Reading a nanobody interface with a GST N-terminal domain

The starting design is a nanobody modeled against a GST N-terminal domain-containing protein from the Parcubacteria group. Its CDR3 loop runs along a target strand, while CDR1, CDR2 and the framework rest against a neighboring helix. The structures here are computed, so every effect on binding is a prediction rather than a measurement.

Target sequence: MLTLYLQPFCHYCERVLRFISEHELSVHTKDISREASVATELIALGGKRQVPYLIDETAGVSMYESADIIEYLKTHYVH

Starting nanobody sequence: EVQLVESGGGLVQAGGSLRLSCAASGFTGPPDIMYWYRQAPGKEREWVAAISLGGDTYYADSVKGRFTISRDNSKNTVYLQMNSLKPEDTAVYYCNVAFYLTRTVMRHYWGQGTQVTVSS

The two are predicted to dock like this:
Amino acid sequence: MLTLYLQPFCHYCERVLRFISEHELSVHTKDISREASVATELIALGGKRQVPYLIDETAGVSMYESADIIEYLKTHYVH
Amino acid sequence: EVQLVESGGGLVQAGGSLRLSCAASGFTGPPDIMYWYRQAPGKEREWVAAISLGGDTYYADSVKGRFTISRDNSKNTVYLQMNSLKPEDTAVYYCNVAFYLTRTVMRHYWGQGTQVTVSS
């Protein structure tokens, strides 16, 4: 299961979302601007308040930085 | 071999307390972040608490003020003190630890879980 933490008006988040859409990837999203608890969760899970942040629970990895996220998705989920 | 072993689960009356432990072995140093998660029957697994290597703590709203996470880096062990337990805290509790592989990427390891049952 893939989860992406994001927020509105985030250019880097939009890059990841565009890649997801273009390749029809299945990713759950969590918007850190809608609830303060989601932002706290992001900081707790990743160590800092920064988006986008990806969790791949099945593979047991997580990462910041849109470029790293896109490369990861491309390598493991796009053929 | 990497192992995470949870202990301290059991059956307790509402209002009671339990202390969970998770010992991590097979690592060359302390985890960068240690976590507790839980999964109630028929629900998705949810984050409960986290503690950084520097000792900063974070809690889900549902447990804030009742649960306390702590760690002992000399033993690579994370603890969850659970007070004022409620029937809705009934779940399998999982330990998770993370290490940075790079500046931006972390690897996670999961324990097998320990059952906590809170009767009304």
């Amino acid at each position: 299961m893939l989860t992406l933490y994001l927020q509105p008006f985030c250019h880097y988040c939009e890059r990841v979302l565009r890649f997801i859409s273009e390749h029809e990837l299945s990713v759950h999203t969590k918007d850190i601007s809608r609830e303060a608890s989601v932002a706290t969760e992001l900081i707790a899970l990743g160590g800092k308040r920064q988006v986008p942040y990806l969790i791949d629970e099945t593979a047991g990895v997580s990462m910041y930085e849109s470029a790293d996220i896109i490369e990861y998705l491309k390598t493991h989920y796009v053929h | 071999e990497v192992q995470l072993v949870e202990s301290g689960g059991g059956l307790v009356q509402a209002g009671g307390s339990l202390r969970l432990s998770c010992a991590a072995s097979g690592f060359t140093g302390p985890p960068d972040i240690m976590y507790w998660y839980r999964q109630a029957p028929g629900k998705e697994r949810e984050w409960v608490a986290a503690i950084s290597l520097g000792g900063d703590t974070y809690y889900a709203d549902s447990v804030k003020g009742r649960f306390t996470i702590s760690r002992d880096n000399s033993k690579n062990t994370v603890y969850l003190q659970m007070n004022s337990l409620k029937p809705e805290d009934t779940a399998v509790y999982y330990c998770n630890v993370a290490f940075y592989l790079t500046r931006t990427v972390m690897r996670h390891y999961w324990g097998q879980g320990t059952q906590v049952t809170v009767s009304s």

Residues are numbered sequentially along each chain, not by an antibody scheme. Binder Thr104, Met106 and His108 form backbone hydrogen bonds with target Tyr64, Ser62 and Gly60, respectively. Binder Tyr35, Trp47, Ala50 and Tyr58 cover the target helix around Ala44 and Leu45, and binder Arg45 makes a salt bridge with target Glu57. Each candidate carries substitutions in the nanobody and is compared with the current lead, initially the starting design.

What happens on changing tyrosine 35 to tryptophan in CDR1 and alanine 50 to glutamine in CDR2? The candidate comes out far behind in the prediction. Tyr35 lies against target Leu45 and hydrogen-bonds to its backbone, and Ala50 touches target Ala44. With both enlarged, no reliable binding arrangement emerges. Crowding is plausible, though either substitution could be responsible.

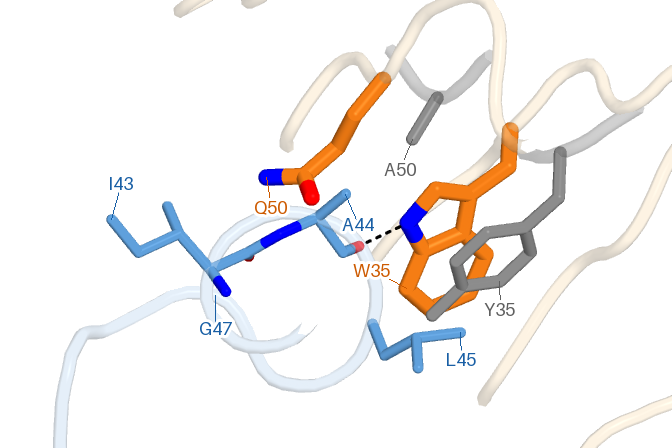
Tyrosine 35 to tryptophan and alanine 50 to glutamine near target Ala44 and Leu45, with old side chains gray, new ones orange and target residues blue. Only one of the repeated predictions is pictured each time, with dashes for its possible hydrogen bonds; the text follows the consensus of the predictions, so the two can differ.

How about glycine 54 to aspartate in CDR2, with methionine 106 to glutamine in CDR3? In the prediction, this pair falls behind. Gly54 has no consistent target contact, whereas Met106 rests on target Gly46. The candidate's placement is uncertain, so contacts cannot show which substitution costs more.

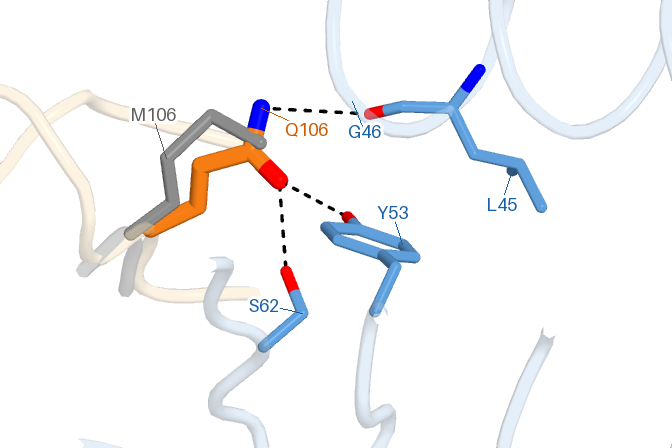
Methionine 106 to glutamine, with target Gly46, Tyr53 and Ser62.

What does threonine 104 to isoleucine do in CDR3? It puts the candidate far behind in the prediction, without a dependable docking position. The Thr104 side chain touches target Glu65 and hydrogen-bonds to target Asp68. Isoleucine replaces its hydroxyl with hydrocarbon, probably a poor match for this acidic patch.

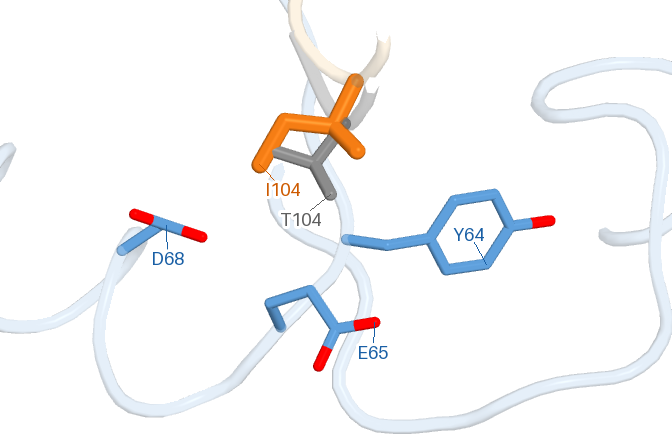
Threonine 104 to isoleucine, with target Tyr64, Glu65 and Asp68.

And threonine 104 to serine? This candidate comes out ahead in the prediction and becomes the current lead. Ser104 keeps the hydrogen bonds to target Asp68 and the Tyr64 backbone, but leans on Tyr64 instead of Glu65. Dropping threonine's methyl branch may let the loop settle more comfortably.

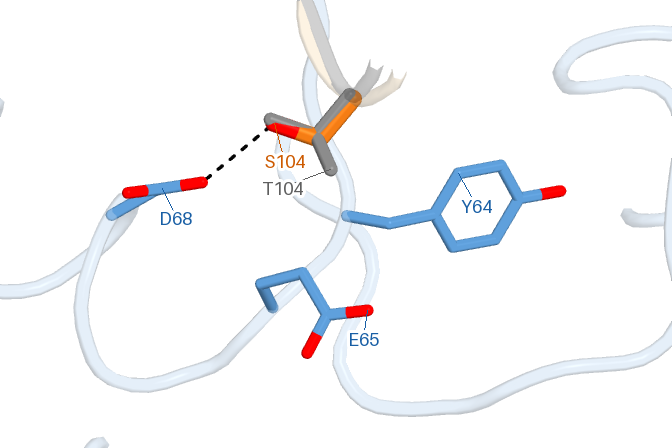
Threonine 104 to serine, with target Tyr64, Glu65 and Asp68.

What follows from serine 104 to threonine together with methionine 106 to glutamine? The prediction places it far behind. Gln106 adds hydrogen bonds to target Tyr53 and Ser62 but gives up methionine's contact with Gly46. Thr104 no longer leans on target Tyr64, and binder Val105 loses target Met63. The new polar bonds apparently do not repay the lost packing, though restoring threonine may itself explain part of the drop.

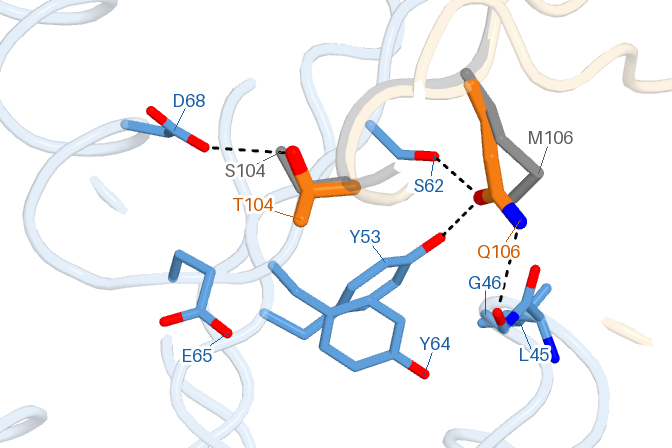
Serine 104 to threonine and methionine 106 to glutamine, with target Gly46, Tyr53, Ser62 and Tyr64.

How does tyrosine 35 to asparagine fare alongside arginine 107 to glycine in CDR3? It lands far behind in the prediction, and the model cannot place it with confidence. The pair removes the ring that covers target Leu45 and the side chain that hydrogen-bonds to the target Ala59 backbone. Either loss could matter.

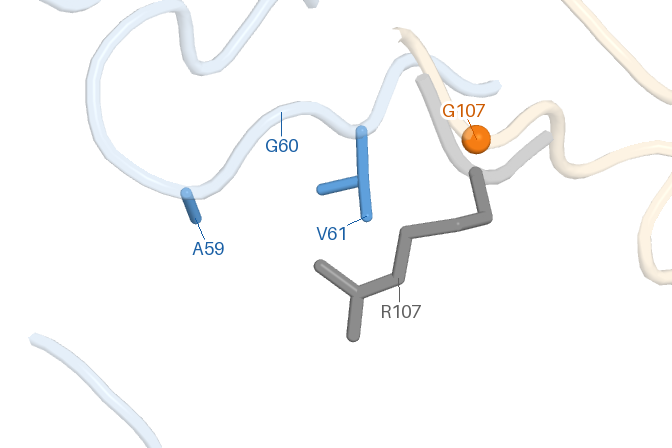
Arginine 107 to glycine, with target Ala59, Gly60 and Val61.

What about tyrosine 35 to aspartate with arginine 107 to lysine? The predicted result is far behind the current lead. Lys107 preserves the bond to target Ala59, but Asp35 only grazes target Leu45. Binder Trp47 trades Leu45 for target Thr40, and binder Met106 loses target Gly46. This suggests that the short, charged aspartate covers the helix poorly, although it is not tested alone.

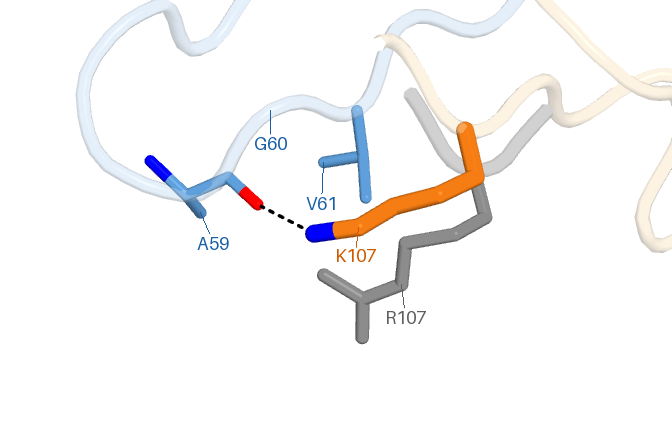
Arginine 107 to lysine, with target Ala59, Gly60 and Val61.

Where do isoleucine 33 to phenylalanine in CDR1 and methionine 106 to leucine leave the design? Ahead in the prediction, so both pass into the current lead. Ile33 only brushes target Ala44 through Gly47, whereas Phe33 settles against Gly47. Glycine has no side chain, leaving backbone exposed for a flat ring to cover. Leu106 keeps the backbone bond to target Ser62 but loses the Gly46 contact.

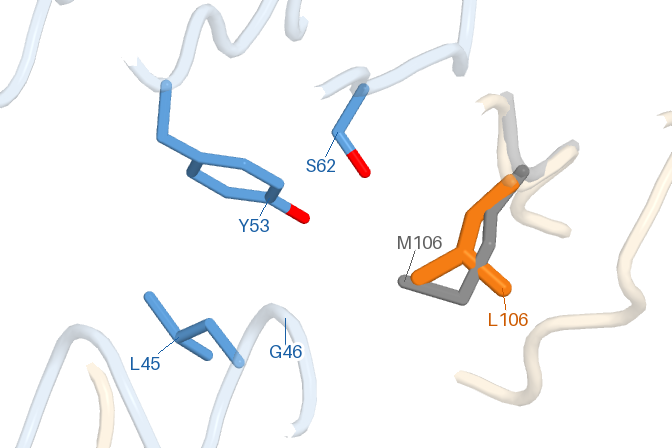
Methionine 106 to leucine, with target Gly46, Tyr53 and Ser62.

What is the effect of tyrosine 35 to arginine? The candidate drops far behind in the prediction. Arg35 retains both interactions with target Leu45 and adds a hydrogen bond to the Ala44 backbone. Binder Leu106 and His108 also gain packing against target Gly46 and Ser62, respectively. These contacts do not explain the drop, though partly burying a charge where an aromatic ring sat may be costly.

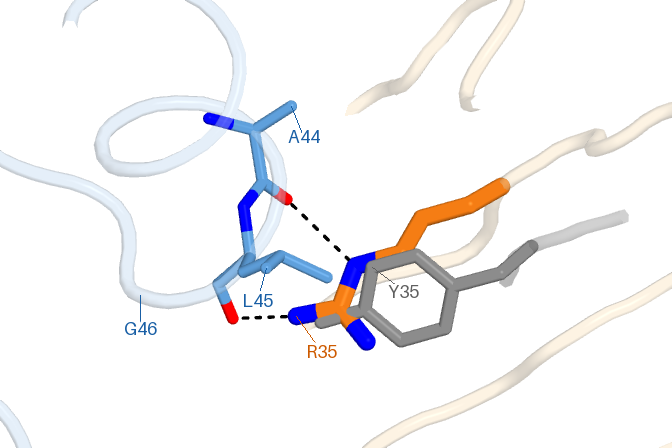
Tyrosine 35 to arginine, with target Ala44, Leu45 and Gly46.

Does leucine 106 to methionine make a difference? The two come out about level in the prediction, and leucine stays. Met106 regains target Gly46 and keeps the Ser62 backbone bond, to no evident benefit. This points to Phe33 as the source of the gain when it arrived with Leu106.

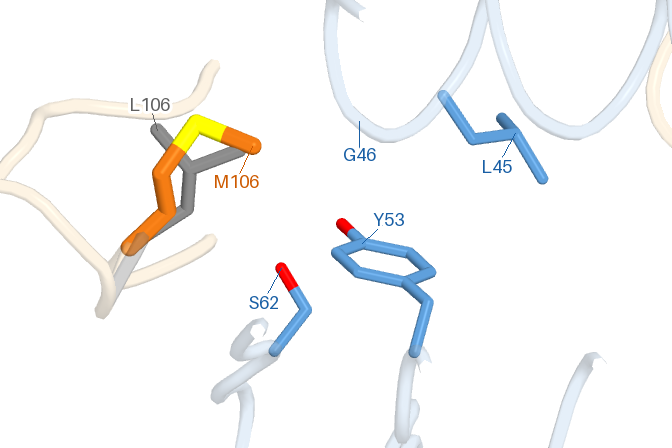
Leucine 106 to methionine, with target Gly46, Tyr53 and Ser62.

What comes of alanine 50 to leucine on its own? The prediction leaves it far behind, with no trustworthy model of the complex. Ala50 sits directly against target Ala44, and the likely reading is that this spot has little room beyond a methyl group.

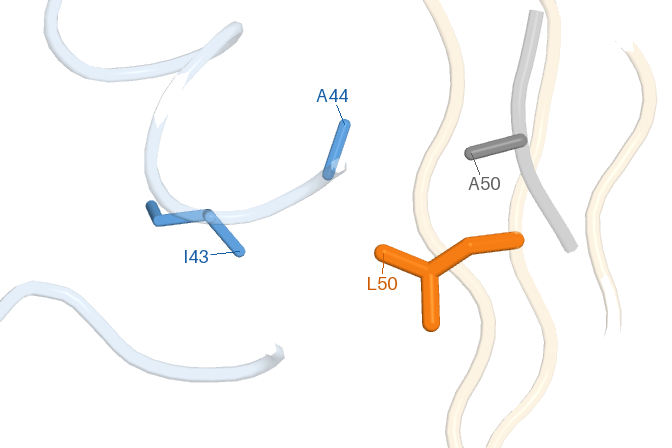
Alanine 50 to leucine, with target Ile43 and Ala44.

How does serine 104 to histidine compare? It runs roughly even in the prediction, so serine remains. His104 keeps the backbone bond to target Tyr64, shifts its packing to Glu65 and loses the hydrogen bond to Asp68. That bond thus seems dispensable, and a larger polar side chain appears to fit.

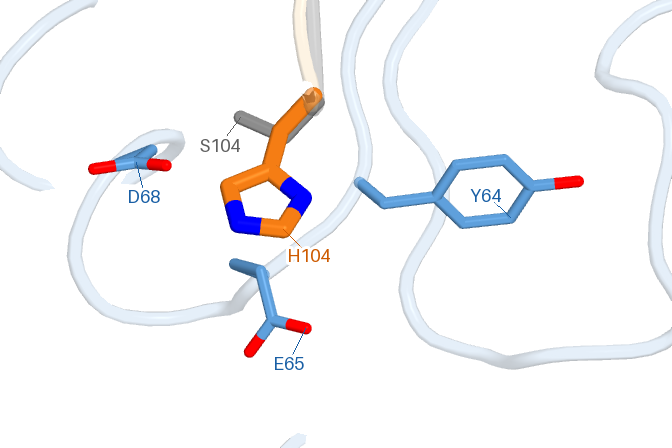
Serine 104 to histidine, with target Tyr64, Glu65 and Asp68.

What if serine 104 to threonine accompanies leucine 106 to phenylalanine? This combination finishes far behind in the prediction. Phe106 adds packing against target Gly46 and Tyr53, while Thr104 keeps both hydrogen bonds and shifts from target Tyr64 to Glu65. The contacts offer no clear cause. Threonine already trails serine here, so the ring cannot be blamed alone.

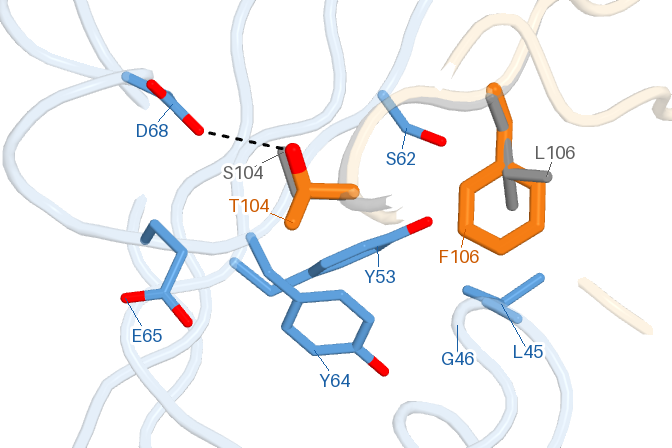
Serine 104 to threonine and leucine 106 to phenylalanine, with target Gly46, Tyr53, Tyr64 and Glu65.

What results from tyrosine 100 to lysine and serine 104 to aspartate, both in CDR3? The pair moves ahead in the prediction and is carried into the current lead. Tyr100 scarcely meets target Gly46, and Lys100 has no lasting target contact. Asp104 keeps the Tyr64 backbone bond, touches target Glu65 and forms a salt bridge with target Lys48. That attraction may outweigh the nearby negative charges of Glu65 and Asp68, but neither substitution is isolated.

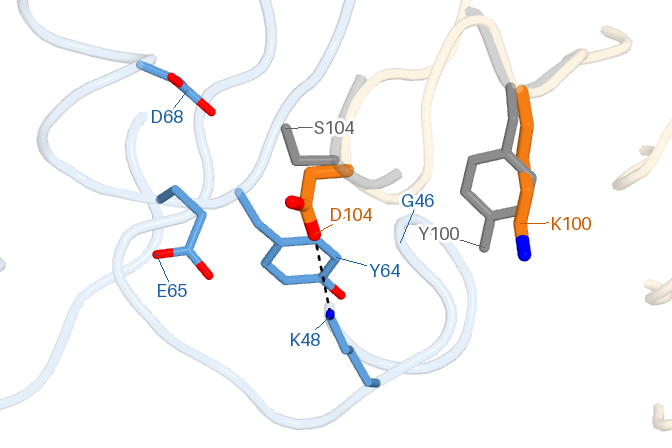
Tyrosine 100 to lysine and serine 104 to aspartate, with target Gly46, Lys48, Glu65 and Asp68.

How do aspartate 104 to threonine and leucine 106 to glutamine perform? They come out far behind in the prediction. Thr104 exchanges the salt bridge with target Lys48 for a hydrogen bond to Asp68, and Gln106 bonds to the backbone of target Leu45 and Gly46. Binder Tyr35 gains a bond to target Ala44, but binder Trp47 loses target Leu45. The added hydrogen bonds seem not to offset the lost charge pairing and packing.

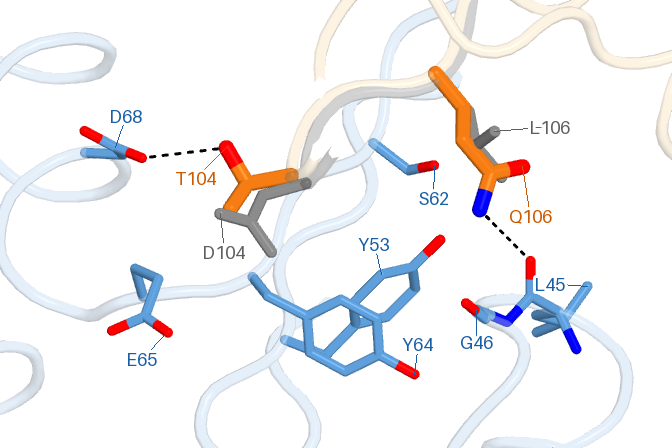
Aspartate 104 to threonine and leucine 106 to glutamine, with target Leu45, Gly46, Tyr64 and Asp68.

What happens with leucine 106 to methionine plus arginine 107 to histidine? The prediction has this candidate far behind. Met106 keeps the backbone bond to target Ser62. Arg107 in the current lead bonds to the backbone of both target Ala59 and Gly60, while the shorter His107 reaches only Gly60. Since methionine made little difference in an earlier lead, histidine is the likelier cause.

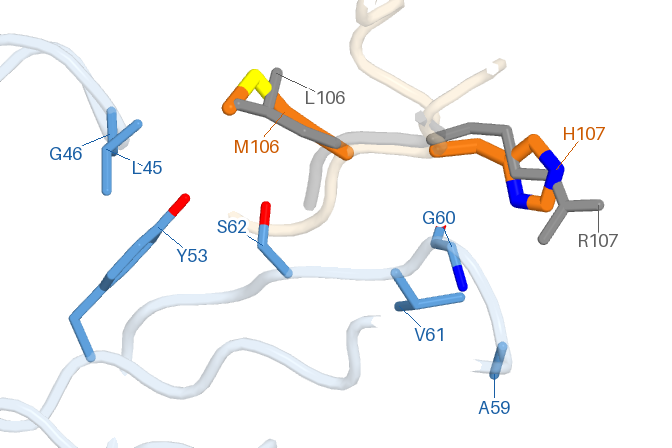
Leucine 106 to methionine and arginine 107 to histidine, with target Ala59, Gly60 and Ser62.

The best design overall carries Phe33, Lys100, Asp104 and Leu106. It comes out far ahead of the starting design in the prediction, with a confidently modeled interface.

Final nanobody sequence: EVQLVESGGGLVQAGGSLRLSCAASGFTGPPDFMYWYRQAPGKEREWVAAISLGGDTYYADSVKGRFTISRDNSKNTVYLQMNSLKPEDTAVYYCNVAFKLTRDVLRHYWGQGTQVTVSS

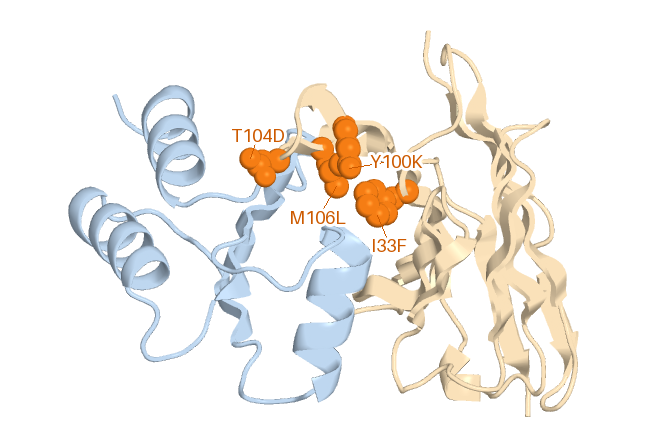
The whole final complex, with the target pale blue, the binder pale orange and side chains that differ from the start as orange spheres.

Along the target strand, the predictions favor a CDR3 that pairs its backbone with target Gly60, Ser62 and Tyr64. Binder position 104 suits serine, histidine or, at least alongside Lys100, an aspartate that reaches target Lys48. Leucine and methionine both serve at 106, and arginine is the best-supported choice at 107. At the helix and the loop after it, the predictions favor Phe33 over target Gly47, Tyr35 over target Leu45 and a small Ala50 against target Ala44. Binder Arg45, Trp47, Tyr58, Val105 and His108 also carry the interface, but are never varied.

The predictions argue against replacing Tyr35, enlarging Ala50 or putting the beta-branched threonine or isoleucine at 104. Glutamine or phenylalanine at 106 and a shorter residue at 107 also merit caution, though they appear only in paired substitutions. On this target, extra contacts alone do not promise better predicted binding.